Researcher: The target is the regulatory protein BlaI from Bacillota.

Target sequence: MINQIKKLPDAEFEIMKTIWSMSEPVTSSQIAEKMSDHNWKLPTLTSFLKRLIEKGFLRTEKTGKERQYYSLVSQSDYLKFETENFFGSVHNNSLSSLVTNLYETDKLSSQDIDELIRFLEEVKDRNNDK

Starting minibinder: QFSYDNLSPELRRYYAIAATSVSRLRSRGASEELIEKFREAFAEILRKNKGISDEEIELFRELINQ

Co-folded model of the target and the binder:
């Protein structure tokens, strides 16, 4: 069975980081309390949680007075995906800019540049070959 | 000292990407000189492309150099 991980918008990523830091199951009230610095109203947070369920990151069940949420994607798996997605899906202009900036500083040996290129190709090949 | 929680949500994502990339580079035998330059180039690209304040970039640099 193949899991398909989607890149999360910033708000949804922060919600998942919060959930991963807590003992499951979690409730909307517990998440809102932990994220009080974001100043989100509970209906807004619930809307984000619904989107996370639709994207396959969470499941929910009603076991008491509040809905409970469980993560379906681990933090380590998501961060591995984010890293591979960032380097594998970045347009040539972004990778080109990174390499150009490093090369133009004239601070790297050709061996260092070769190692950087090999690293970037490995990340891109993994993402493309999966 | 600066902490991860002082970063904006967007910078927290890029911190995780940068840290993962450094770990991969180091495990393949990249020199510490390359790693240092990679960190600086990564931070500079974020500064130029994302409109991130000098204060936030300083926090980011402190954290990735730990």
């Amino acid at each position: 069975m193949i899991n398909q991980i989607k890149k999360l918008p910033d708000a949804e990523f922060e919600i998942m980081k919060t959930i991963w830091s807590m003992s499951e199951p979690v409730t909307s009230s517990q998440i809102a309390e932990k994220m009080s610095d974001h100043n989100w109203k509970l209906p807004t947070l619930t809307s984000f949680l619904k989107r996370l369920i639709e994207k396959g990151f969470l499941r929910t069940e009603k076991t008491g007075k509040e809905r409970q949420y469980y993560s379906l994607v681990s933090q380590s798996d998501y961060l591995k995906f984010e890293t591979e997605n960032f380097f594998g899906s970045v347009h040539n202009n972004s990778l080109s800019s990174l390499v150009t900036n490093l090369y133009e500083t004239d601070k790297l040996s050709s061996q260092d540049i070769d190692e950087l290129i090999r690293f970037l190709e490995e990340v891109k090949d993994r993402n493309n070959d999966k | 000292q600066f902490s991860y929680d002082n970063l904006s949500p967007e910078l927290r994502r890029y911190y995780a990407i940068a840290a993962t990339s450094v770990s991969r580079l180091r495990s393949r035998g990249a020199s510490e000189e390359l790693i240092e330059k990679f960190r600086e180039a990564f931070a500079e690209i974020l500064r130029k492309n994302k409109g991130i304040s000098d204060e936030e970039i300083e926090l980011f640099r402190e954290l990735i150099n730990q």

Modeller: All structures and binding effects here are computed predictions, not measurements.

Researcher: Explain what the binder replacements L25→Y and F38→W do to binding.

Modeller: Together they are predicted to impair it, so the starting sequence remains the working design. Both add aromatic bulk, in helix 1 and helix 2 respectively. Neither design docks reliably, so contacts cannot explain the decline.

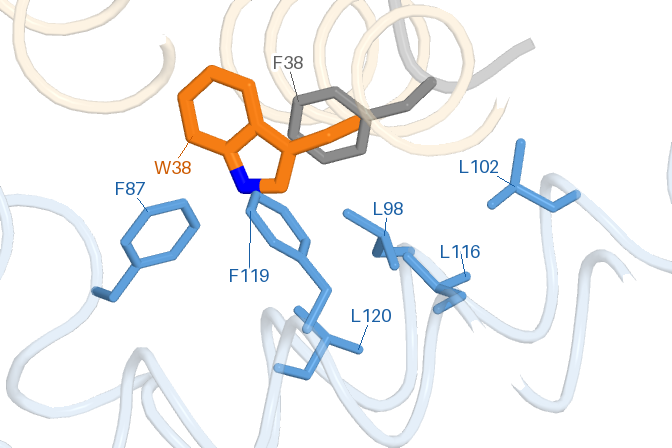
Binder replacement F38→W, with the old side chain gray, the new one orange, and target residues including F87, L98 and L116 blue. Throughout, dashed lines are the polar contacts of just the one model drawn; the text goes by what most predictions agree on, which may be fewer bonds.

Researcher: Would R12→K, in helix 1, be preferred over the working design?

Modeller: No; neither is predicted to bind better, and R12 stays. Lysine keeps the positive charge and only grazes target F13 and E14. The starting design's placement is too uncertain for a comparison of contacts.

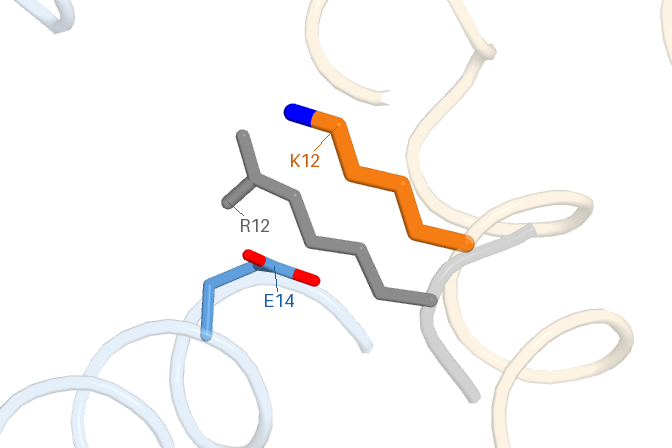
R12→K beside target E14.

Researcher: How would I17→K with L34→R change engagement with the target?

Modeller: The pair weakens predicted engagement. Each helix trades a hydrophobic side chain for a positive one, which may remove useful nonpolar surface, though there is no dependable pose before or after to confirm that.

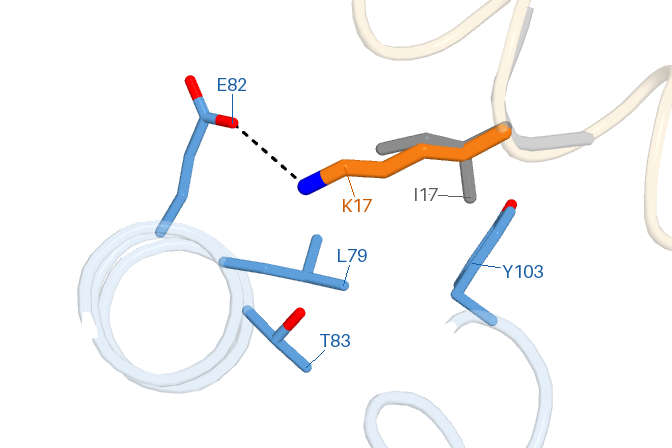
I17→K near target L79, E82 and T83, with the old binder laid onto the new pose.

Researcher: Should S31→H and A41→M go into the affinity-maturation round?

Modeller: No; together they seem to undermine modelled binding. They enlarge a loop residue and a helix 2 residue, but the binder still has no reliable placement, so the cause is unclear.

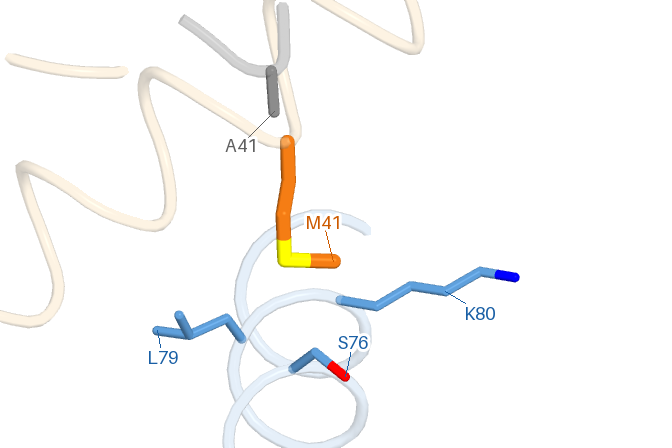
A41→M near target S76, L79 and K80, with the old binder laid onto the new pose.

Researcher: Explain what F42→L does to binding.

Modeller: It leaves predicted binding about the same, so F42 stays. This helix 2 side chain becomes smaller while remaining hydrophobic, and neither version yields a trustworthy pose.

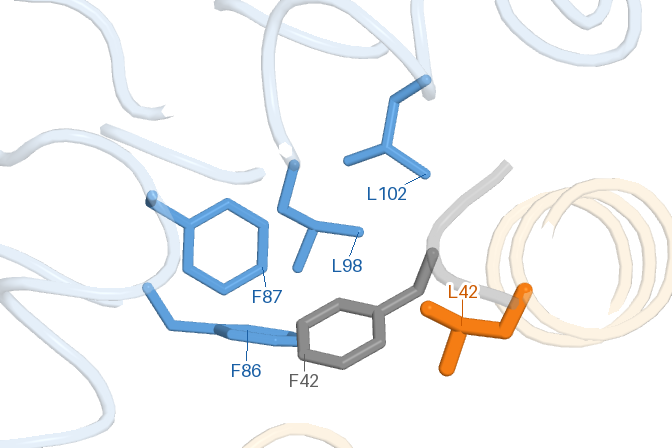
F42→L with target F86, F87, L98 and L102.

Researcher: Would the T20→W design be preferred for engaging the target?

Modeller: Yes, it is predicted to bind far better, and it becomes the working design. With threonine the docking is uncertain; now W20, in helix 1, hydrogen-bonds to target S76 and rests against L79, K80, T83 and V123. Tryptophan offers a broad nonpolar face and a hydrogen-bond donor, which plausibly anchor the helix on a patch too wide for threonine.

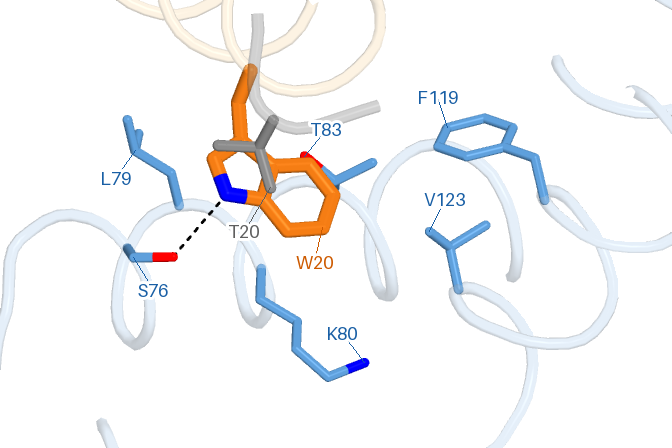
T20→W among target S76, L79, K80, T83, F119 and V123.

Researcher: How would I45→L, in helix 2, change engagement?

Modeller: Computed engagement is essentially unchanged, and I45 stays. Both isomers lie against target F86, S94, S97 and L98. Binder R13 loses its packing with target K7 and its hydrogen bond to Y78, without evident net cost.

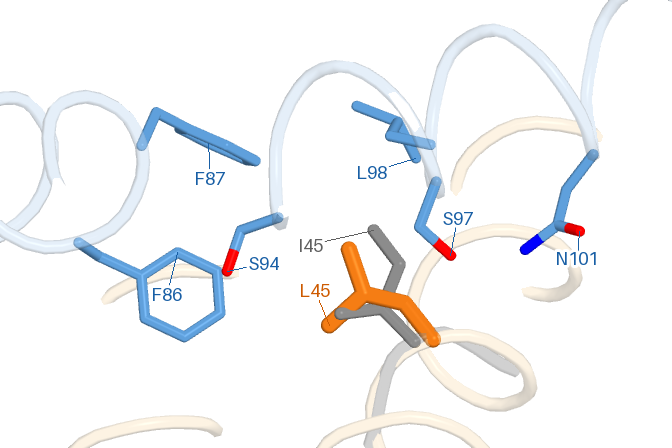
I45→L with target residues including F86, S94, S97 and L98.

Researcher: Should the loop replacements G29→R and S31→R be taken forward?

Modeller: No; they seem to undermine predicted binding severely. In the working design, G29 brushes target E115 and binder S31 hydrogen-bonds to target D112. Arginines might seem suited to those acids, yet the pose becomes unreliable. The loop may need glycine's flexibility, serine's compact hydrogen bond, or both.

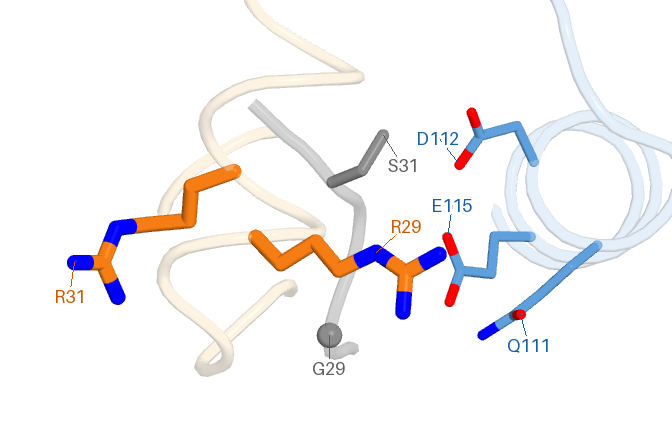
G29→R and S31→R near target Q111, D112 and E115, with the variant laid onto the earlier pose.

Researcher: Explain what R24→D with L34→K does to binding.

Modeller: The pair greatly impairs predicted binding. Binder R24, in helix 1, lies against target F119 and forms a salt bridge with E122; aspartate pairs with target R126 instead. Binder L34 packs against target L108 and D112, whereas lysine only skims E115. The pose shifts, and although binder K37 gains a salt bridge to target D112, binder W20 and S31 lose their hydrogen bonds and R28 approaches the like-charged target R126. That disruption probably matters, but neither replacement can be blamed alone.

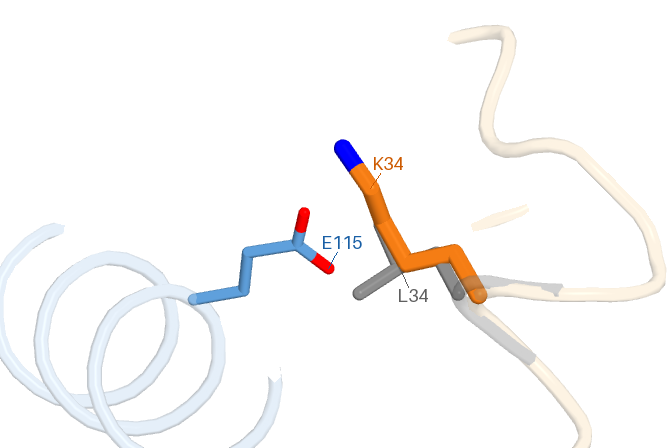
L34→K near target E115, with the old binder laid onto the new pose.

Researcher: Would E33→D be preferred over the working design?

Modeller: No; the two are expected to bind about equally, so E33 stays. Shortening this helix 2 side chain still leaves a negative charge near target D112, so any repulsion presumably persists.

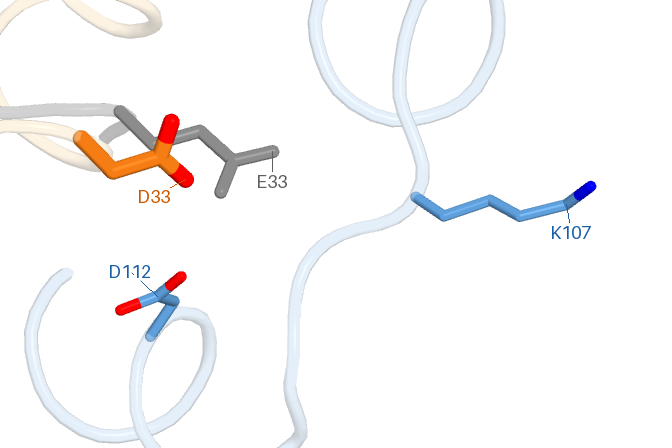
E33→D beside target K107 and D112.

Researcher: How would L25→K change engagement?

Modeller: It sharply weakens predicted engagement. Binder L25 sits against target F119, and with lysine no convincing pose remains. A charged group is probably costly to bury against that aromatic ring.

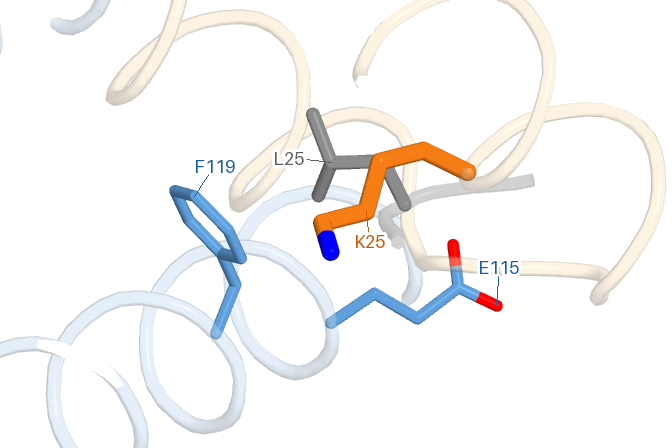
L25→K near target E115 and F119, with the variant laid onto the earlier pose.

Researcher: Should R13→W, in helix 1, go into the maturation round?

Modeller: No; it seems to damage modelled binding badly. Binder R13 forms salt bridges with target D10 and E82, hydrogen-bonds to Y78 and the L8 backbone, and packs against F13 and the like-charged K7. With tryptophan the docking becomes uncertain, likely because a neutral, rigid ring cannot reproduce that polar network.

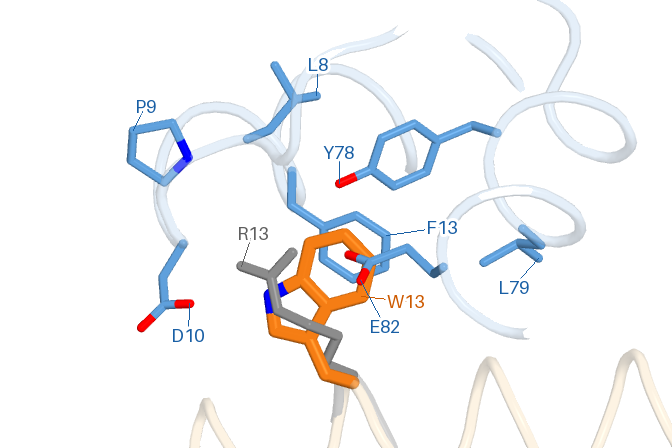
R13→W near target L8, D10, F13, Y78 and E82, with the variant laid onto the earlier pose.

Researcher: Explain what K50→R, in helix 2, does to binding.

Modeller: It leaves predicted binding much as it is, so K50 stays. Arginine keeps lysine's packing against target F86, adds contact with N92, and hydrogen-bonds to S94 and the F86 backbone. These additions may merely replace interactions with water.

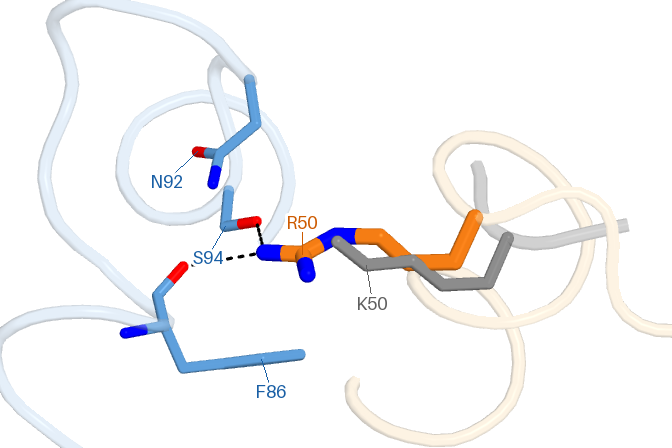
K50→R with target F86, N92 and S94.

Researcher: Would a design with R24→L and E44→D be preferred?

Modeller: No, the working design is predicted to bind better. Leucine keeps the contact with target F119 but gives up the E122 salt bridge, while either acid at binder position 44 only grazes target N101. Binder I17 also loses contact with target F86, and binder L34 with target L108. Any of these losses could contribute, and the replacements' effects cannot be separated.

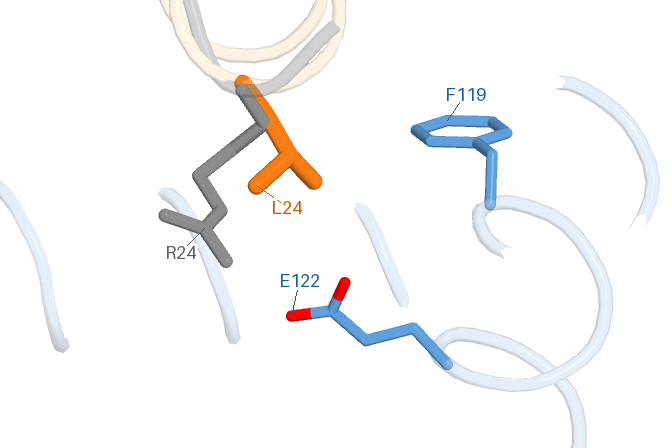
R24→L beside target F119 and E122.

Researcher: How would N49→D, in helix 2, change engagement?

Modeller: It strengthens predicted engagement and joins W20 in the working design. Asparagine hydrogen-bonds to target S97; aspartate instead nestles against V90 and H91, hydrogen-bonding to S94 and to both the side chain and backbone of H91. A carboxylate is a strong acceptor, which probably suits this cluster of donors. Elsewhere, binder L34 gains contact with target L116, while binder F38 and I45 lose target L98 and S94, respectively.

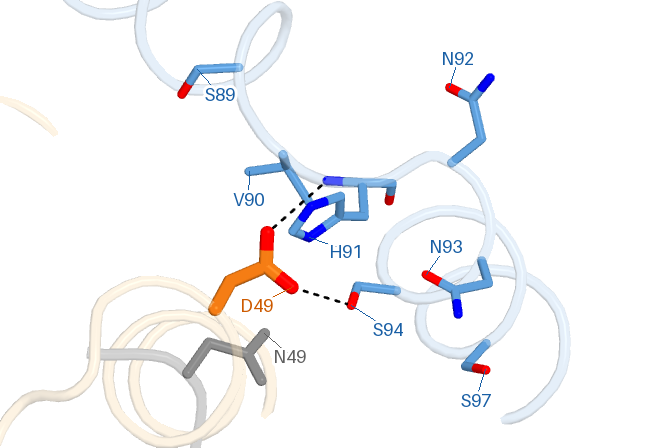
N49→D with target residues including V90, H91, S94 and S97.

Researcher: With D49 in place, should L25→K go into the round?

Modeller: No; it again seems to undermine predicted binding severely. Leucine's contact with target F119 gives way to an unreliable pose. The same result in both backgrounds supports a need for nonpolar character here.

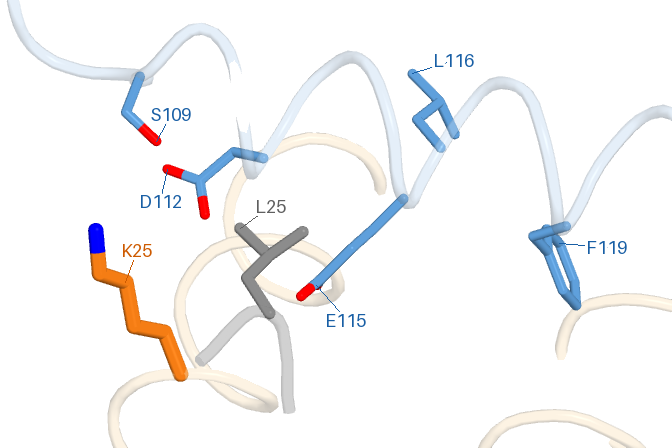
L25→K near target E115, L116 and F119, among others.

Researcher: Explain what N6→D with R24→Q does to binding.

Modeller: The pair enhances predicted binding, and both enter the working design. Binder position 6, in a loop, has no consistent target contact either way. Q24 keeps arginine's packing against target F119 without the E122 salt bridge, so that bridge appears dispensable at this position. Binder Y4, L25 and R28 gain contacts with target E14, L116 and F119, respectively. A better overall fit may explain the gain, but neither replacement can take sole credit.

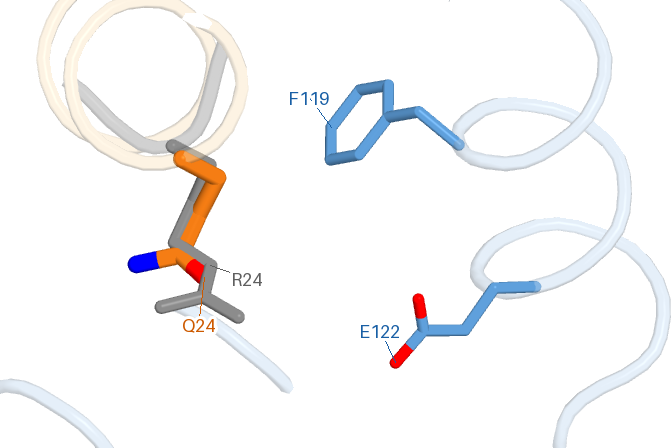
R24→Q beside target F119 and E122.

Researcher: Which design comes out best overall?

Modeller: The one carrying N6→D, T20→W, R24→Q and N49→D. It is predicted to bind far better than the start, with a confidently modelled interface.

Final sequence: QFSYDDLSPELRRYYAIAAWSVSQLRSRGASEELIEKFREAFAEILRKDKGISDEEIELFRELINQ

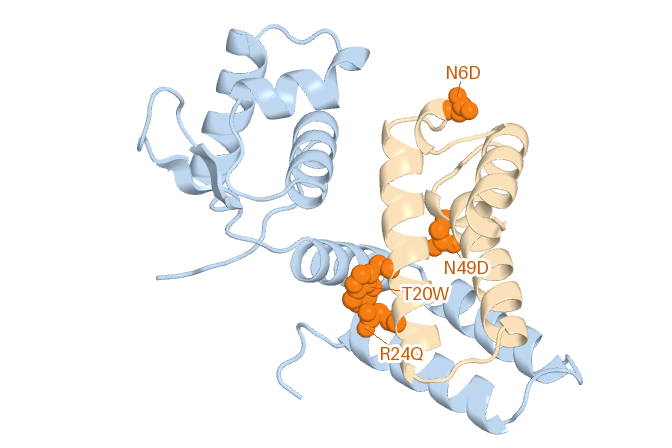
The whole final complex, with the target pale blue, the binder pale orange, and side chains that differ from the start as orange spheres.

Researcher: What does this target want from a binder?

Modeller: On binder helix 1, the predictions favor tryptophan at 20, covering target L79, K80, T83 and F119, and arginine at 13, pairing with target D10 and E82. They also favor leucine at 25, against target L116 and F119. Glutamine at binder position 24 does well alongside D6, in a design where binder R28 pairs with target E122.

On helix 2, they favor aspartate at 49, accepting hydrogen bonds from target H91 and S94. The best design also keeps a nonpolar face, with binder L34, F38, A41, F42, I45 and L46 spread over target F86, F87, V90, L98, L108 and L116. Between the helices, the small G29 and S31 are best retained.

The predictions argue against lysine at binder position 25, tryptophan at 13 and paired arginines in that loop. Positive charge at 34 also looks unfavorable, though it appears only alongside other replacements. Conservative swaps at 12, 33, 42, 45 and 50 make little predicted difference, even when they add hydrogen bonds.